# Side-chain replacements in a minibinder against an NAD(P)-binding domain-containing protein

Target sequence: MKIIVFGATGNTGKRVLALGIKKGYEMTVFVRNPEKLYEQQGDQVAGQVKVVTQNIMDPQSVHESLSHQDAAVIAAGNVSQGEEFIRIVDNIVTQCEDHPLFSGRVWLMGGAGLLEIPHVRIMGNDLPGFPPMFQFHNQNLNRLQQTKLDWSIMCPGTMVDAIEESTSDSMHITEDILPLPFSENVRELSEAELAAHLFNRMQELNVAYEDVANCILNHLEVGGPFKGKRIGIAYRREM

Starting minibinder, 73 residues: SIMEMIKAYLNMLKHIDDDPEDVVLKAWLSEKLVKLLQEAGGDEEVMKKLSEEQKEIYKEAKKEVEERKKKRQ

Folding the sequences together gives this model.
Amino acid sequence: MKIIVFGATGNTGKRVLALGIKKGYEMTVFVRNPEKLYEQQGDQVAGQVKVVTQNIMDPQSVHESLSHQDAAVIAAGNVSQGEEFIRIVDNIVTQCEDHPLFSGRVWLMGGAGLLEIPHVRIMGNDLPGFPPMFQFHNQNLNRLQQTKLDWSIMCPGTMVDAIEESTSDSMHITEDILPLPFSENVRELSEAELAAHLFNRMQELNVAYEDVANCILNHLEVGGPFKGKRIGIAYRREM
Amino acid sequence: SIMEMIKAYLNMLKHIDDDPEDVVLKAWLSEKLVKLLQEAGGDEEVMKKLSEEQKEIYKEAKKEVEERKKKRQ
């Protein structure tokens, strides 16, 4: 499989790259300055990875880099960049659309606030008192929903370098809803009560960057079960 | 209730990491928390209802808001 990674020097992107190499995938990375990439990954990049050194905002460079790729992983940008994040994702998505030499398979990094609370089906980012900066993830979701691309959005909670505790190897993977157990009694809560409830549960969504990257790399197939889905990921927890 | 939201924001601040997204989130949550405490009857009334750990988190949030106010001047 031929995989292109945008944002390969970021915390998620560097794990996607490292695990992709380990799995024997043909990895391409799109970077503006490759020095950080070589620092992070060492000599294996020089012999095992195709490096495209260009500006991510250049439409032609992004378009050319997508030729003959079986999937794209968009781990570039974050909500702290504001509208620049939207522009980065929009350029990449635009170059993916109707590309005759690209598979159409796209993963985008999002956030858990894109996921809906079970039973009531309210998106966390739309609850009162949620940080407005997370609405940039909603804009990127809306952008992808307007395409015919085979897209998935990875929607983790807080990502960490490693999970210290020996947890079960069981991952709870969900589609469009939060990967946490909720009582049907949440139907009785006001939106303000739901927001408070969810804020007090956010630490249950902590997940290692490597486990997020592994989930993405195990679900790269065109026409797979995650087509058009927001993907929740958490460790299974006992009551 | 406003008290439940205050405690929820304190919980989020407790679990925030230090990456760039978290820095911006911390600043926003800190400002929102300080405003909510004012709406709930001011620092003294709310502090009586907080644990010692929650009080420490609030003190850090208040310091964050004051530091940002100074930079704007």

The site on the target, an NAD(P)-binding domain-containing protein, included a largely nonpolar stretch from G129 to F134 and a helical surface bearing A196, F199, N200 and Q203. It also took in N78 to S80, H137, T158, M159 and Y209.

In the starting design, binder helix 1 laid M5, A8, Y9 and M12 against target F199. Helix 2 brought binder E21 to target N78 and V79, and binder L25 and W28 to the surface around target P131. All structures and binding outcomes described here were computed, not measured.

## Helix 2 at the proline pair

Round 1 made the replacement W28->L in helix 2, and predicted affinity was far lower than for the starting design. The tryptophan had rested on target F130, P131 and P132. With leucine, the binder could not be placed reliably, so there were no new contacts to compare. Aromatic faces stack well on proline rings, which a branched aliphatic side chain probably could not imitate. The starting design remained the current lead.

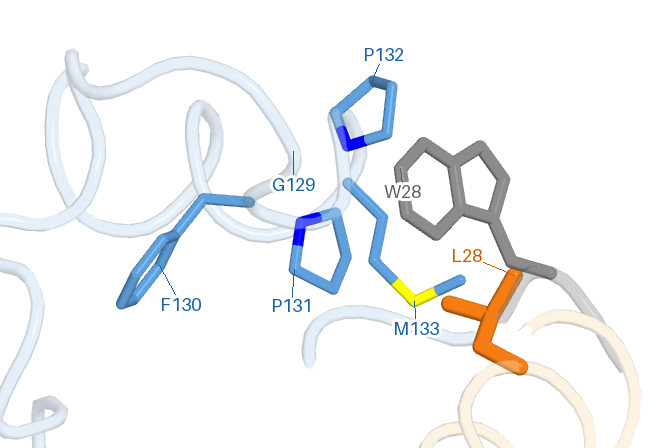
W28->L beside target G129 to M133, with the old side chain gray, the new one orange and target residues blue. Dashes in these pictures mark polar contacts in a single prediction; a bond that most other predictions lack is treated as absent in the text.

## Helix 1 along target F199 and N200

In round 2, N11->D in binder helix 1 left predicted affinity about the same. The asparagine had hydrogen-bonded to target Q203 and the F199 backbone, whereas aspartate, which lacks the amide donor, only grazed Q203. The pose shifted, and binder E4 gained a hydrogen bond to target N200, perhaps offsetting the loss. The replacement was not kept.

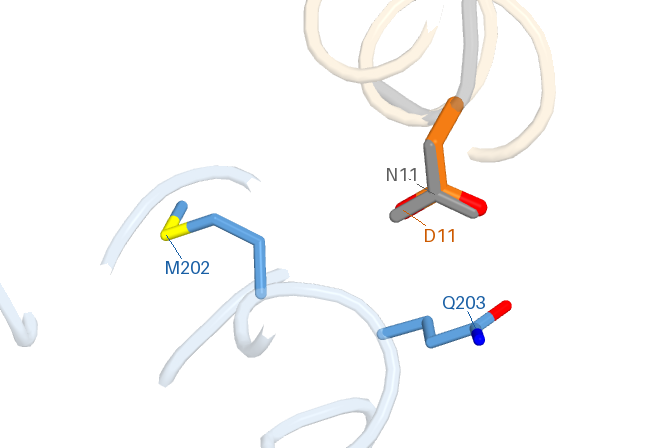
N11->D near target M202 and Q203, with the old binder laid onto the new pose.

Round 3 tried A8->M in helix 1, and the predicted effect was neutral. Methionine lay against target A196 and F199, as alanine had. Binder D19 and E21 gained hydrogen bonds, but binder M5 and Y9 lost their contact with target F199, so the longer side chain seemed to trade some interactions for others. The current lead stood.

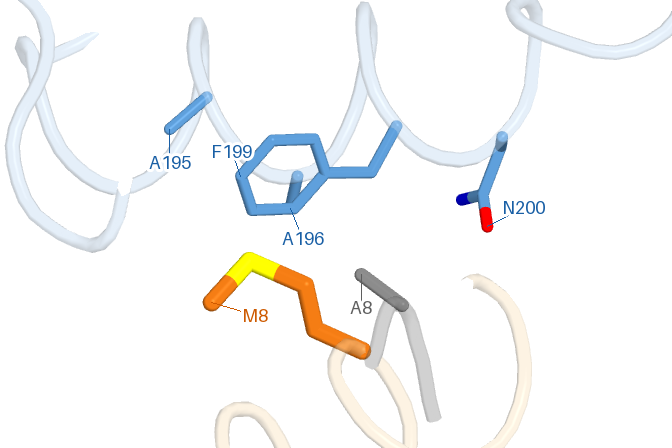
A8->M among target A195, A196, F199 and N200.

Round 4, A8->G, gave a better predicted binder, which became the current lead. Glycine only brushed target F199 and N200, but hydrogen bonds appeared from binder E4 to target N200 and from binder E21 to target N78 and S80. Glycine usually costs helix stability, yet here it may have let the helix settle differently. Simple crowding was a doubtful explanation, since methionine had been tolerated.

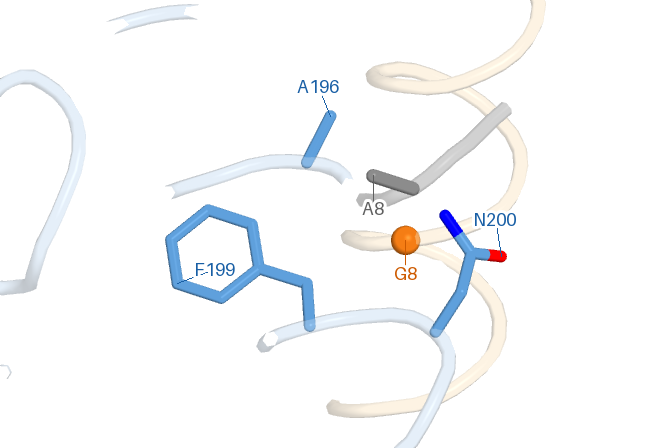
A8->G facing target A196, F199 and N200.

With K7->Y in round 5, predicted affinity hardly moved. Lysine and tyrosine both made only glancing contact with target N200, suggesting that this helix 1 position was too peripheral for a charge or a ring to matter much. Lysine was retained.

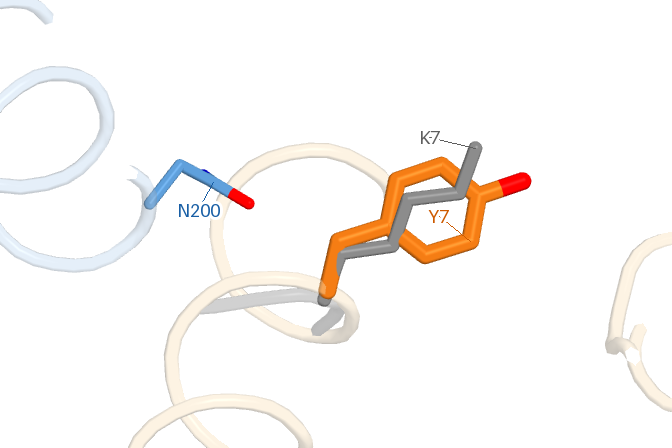
K7->Y next to target N200.

## The loop between the helices

Round 6 introduced D17->N in the binder's loop, and the predicted effect was positive. Aspartate had scarcely reached target M159 and Y209, while asparagine hydrogen-bonded to the M159 backbone. Nearby, binder D19 gained packing and a hydrogen bond with target Y209. A neutral amide can donate as well as accept hydrogen bonds, which plausibly suited this stretch of backbone. N17 joined G8 in the current lead.

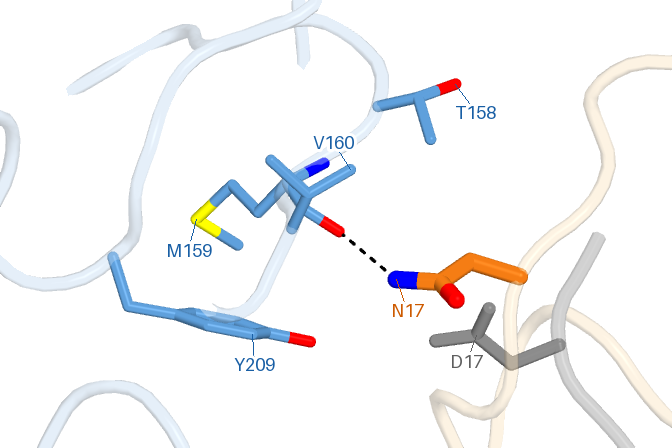
D17->N with target T158, M159, V160 and Y209.

## Helix 2 against target P131 and F134

In round 7, L25->Y in helix 2 produced a far poorer predicted binder and was dropped. Leucine had sat against target P131, M133 and F134. Tyrosine kept P131 and F134 but lost M133, and binder D19 no longer packed against target Y209. These modest changes did not account for so large a drop, though the ring may have been too bulky for the space.

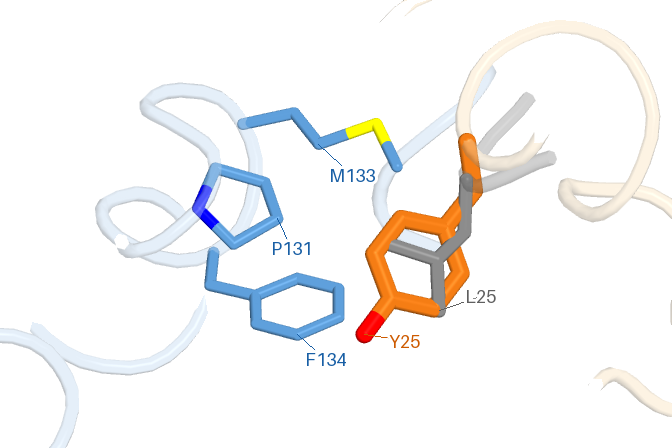
L25->Y against target P131, M133 and F134.

Round 8 tested L25->A, and predicted affinity was higher. Of leucine's target partners, alanine kept only F134 in this model, but binder Y9 and W28 gained contact with target G129, and binder E21 with target F134. Together with the tyrosine result, this suggested that a small side chain let its neighbors sit closer to the target. A25 was carried forward.

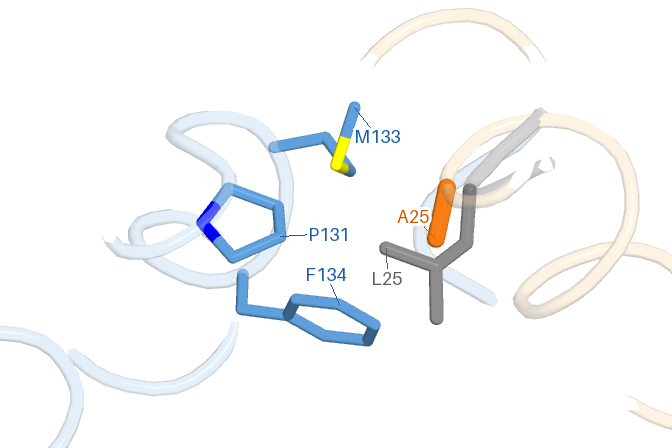
L25->A against target P131, M133 and F134.

The replacement in round 9, W28->Y, had no clear predicted effect. Tyrosine still covered target F130, P131 and P132, giving up tryptophan's reach to G129 and M133. Set beside leucine in round 1, this implied that an aromatic face over the prolines mattered more than the particular ring. The current lead kept tryptophan.

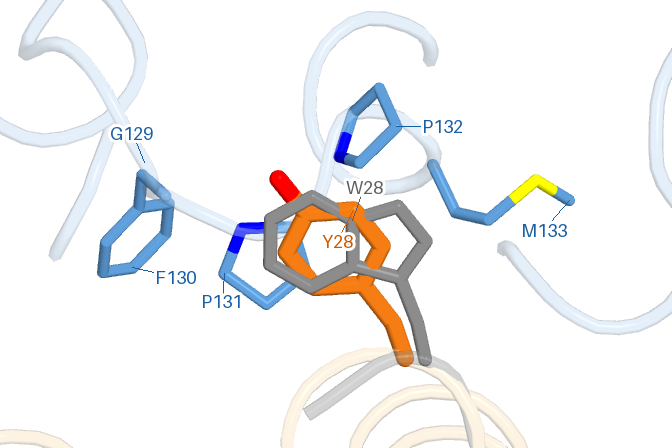
W28->Y over target G129, F130, P131, P132 and M133.

## Polar contacts around both helices

Round 10 returned to binder helix 1 with N11->L, which gave a comparable predicted binder and was not adopted. Asparagine's hydrogen bonds to target Q203 and the backbone of F199 and N200 gave way to leucine packing against N200 and Q203. Binder H15 also gained a hydrogen bond to target N206. As in round 2, the amide's bonds appeared dispensable.

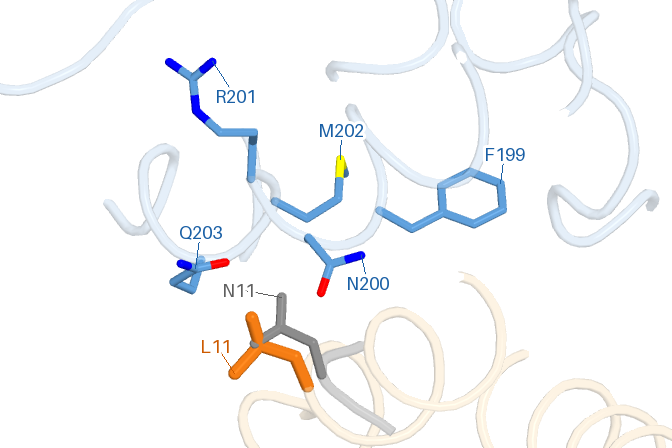
Binder N11->L alongside target F199 to Q203.

For E21->M in helix 2, tried in round 11, the predicted effect was negative. Glutamate had lain against target N78, V79 and F134 while hydrogen-bonding to H137 and the V79 backbone. Methionine kept the N78 contact and bonded to target S80 through its own backbone. It has similar length but no carboxylate, so the lost side-chain hydrogen bonds were the likely cost. Glutamate stayed.

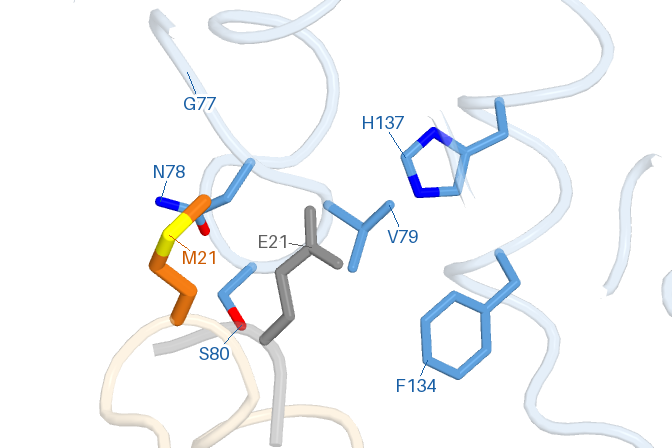
E21->M amid target G77 to S80, F134 and H137.

Round 12 made P20->Y near the start of helix 2, and predicted affinity was essentially unchanged. Proline had skimmed target N78 and S80, and tyrosine added only a faint contact with target G10. Hydrogen bonds elsewhere were both gained and lost. The larger ring apparently found no surface to settle on, and it was not kept.

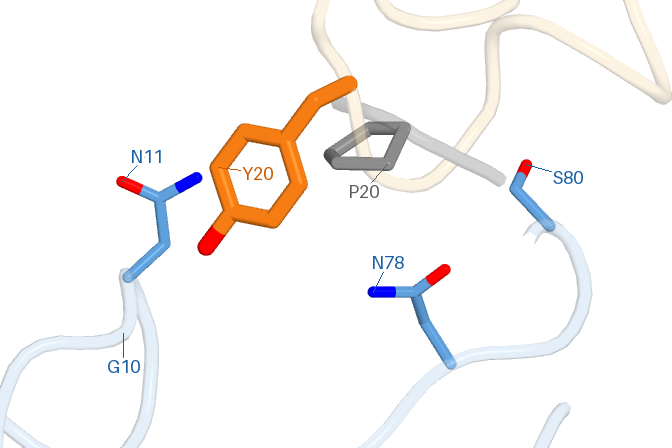
P20->Y near target G10, N11, N78 and S80.

In round 13, Y9->I in helix 1 yielded a poorer predicted binder. Isoleucine still met target F199, but lost tyrosine's packing and backbone hydrogen bond at target G129. Binder E4 also lost its bond to target N200. Tyrosine's length and hydroxyl probably let it bridge two parts of the site that isoleucine could not span. The current lead was unchanged.

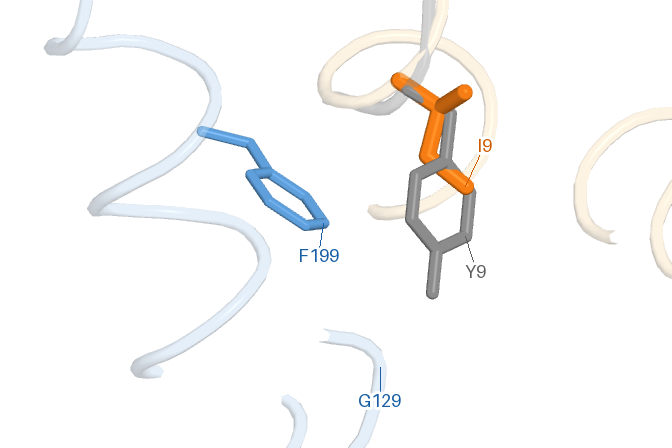
Y9->I with target G129 and F199.

Round 14 tried E21->F, and predicted affinity was lower. Like methionine, phenylalanine touched target N78 and made a backbone hydrogen bond to S80, while glutamate's links to V79, F134 and H137 disappeared. Aromatic surface did not seem to compensate for the missing carboxylate, and the replacement was discarded.

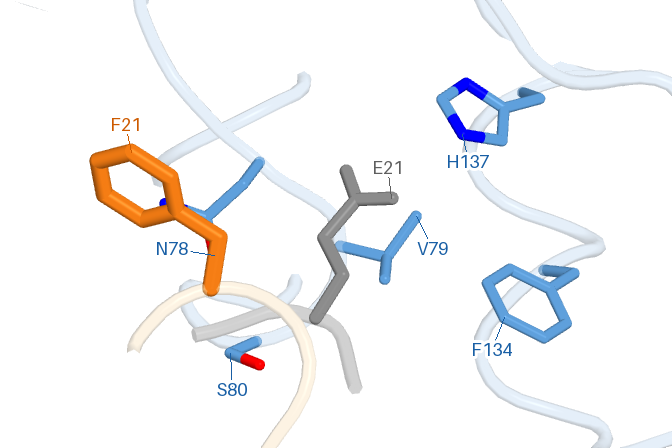
E21->F among target N78, V79, S80, F134 and H137.

## The loop and the start of helix 2

Round 15 placed I16->M in the binder's loop, with a positive predicted effect. Isoleucine had made no lasting contact with the target. Methionine lightly touched target T158, and binder N17 now packed against that threonine, while binder E21 lost contact with target F134. An unbranched side chain may have eased the loop into place, though the contacts explained the gain only weakly. M16 entered the current lead.

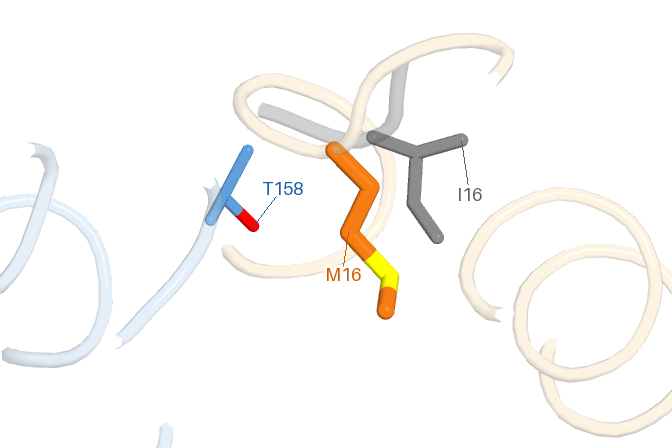
I16->M beside target T158.

E21->L, in round 16, made a poorer predicted binder and was set aside. Leucine retained only target N78, losing the V79 packing and the hydrogen bonds to V79 and H137. Binder N17 also lost its packing on target T158. The result agreed with methionine and phenylalanine, pointing to a need for polar bonding that none of these nonpolar shapes could meet.

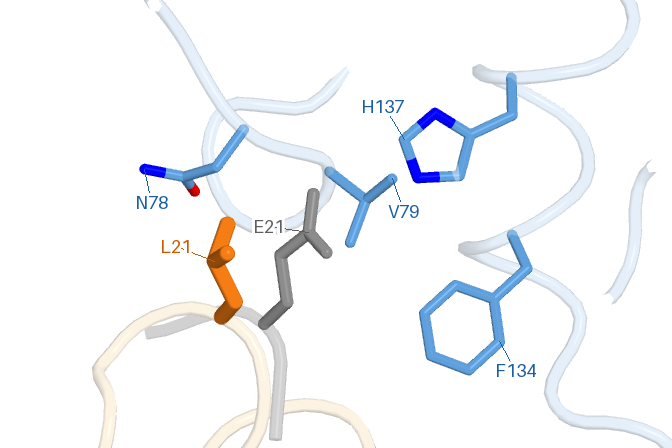
E21->L near target N78, V79, F134 and H137.

## Nonpolar positions on helix 1

In round 17, the predicted effect of M5->R was negative. Methionine had leaned on target F199, whereas arginine found no consistent partner on the target. A charged, strongly hydrated side chain was probably ill suited to this nonpolar patch. The current lead kept methionine.

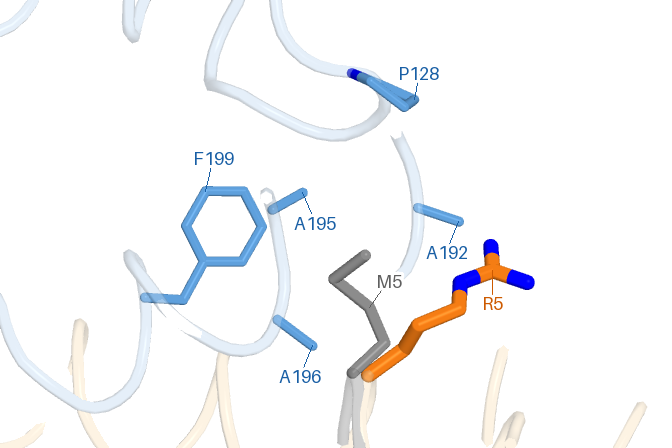
M5->R with target P128, A192, A195, A196 and F199.

Round 18 tested L13->I, and predicted affinity stayed about level. Neither side chain engaged the target consistently, so this conservative exchange in helix 1 presumably had little to alter at the interface. It was not carried forward.

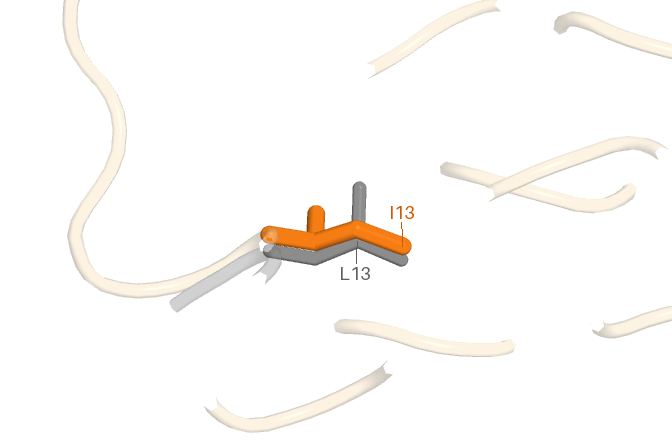
L13->I in the binder, with no target residue close enough to be drawn.

## The interface as a whole

The best design overall was the lead from round 15, carrying A8->G, I16->M, D17->N and L25->A. It was a far better predicted binder than the start, and its interface was modelled with confidence.

Final sequence: SIMEMIKGYLNMLKHMNDDPEDVVAKAWLSEKLVKLLQEAGGDEEVMKKLSEEQKEIYKEAKKEVEERKKKRQ

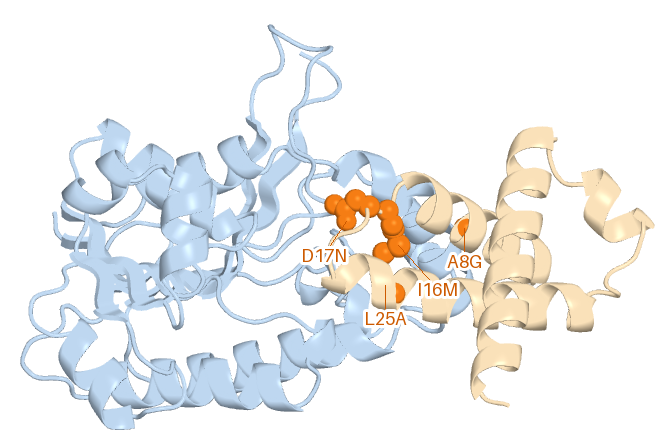
The final complex, with the target pale blue, the binder pale orange and side chains that differ from the start as orange spheres.

The predictions favored a binder that covered the target's nonpolar surfaces with an aromatic ring at position 28, tryptophan or tyrosine, over target F130 to P132, and with methionine at 5 against target F199. They also favored tyrosine at binder position 9, spanning target F199 and G129. The preferred polar residues were binder E21, bonded to target H137 and the V79 backbone, and binder N17, bonded to the target M159 backbone. Binder M12, V24 and L29 added packing in the final model but were never varied.

Glycine at binder position 8 and alanine at 25 were favored despite making less direct contact, as was methionine at 16 in the loop. Positions 7, 11, 13 and 20 tolerated the replacements tried. The predictions argued most strongly against leucine at 28 and a bulky ring at 25, and also against nonpolar residues at 21, isoleucine at 9 and arginine at 5.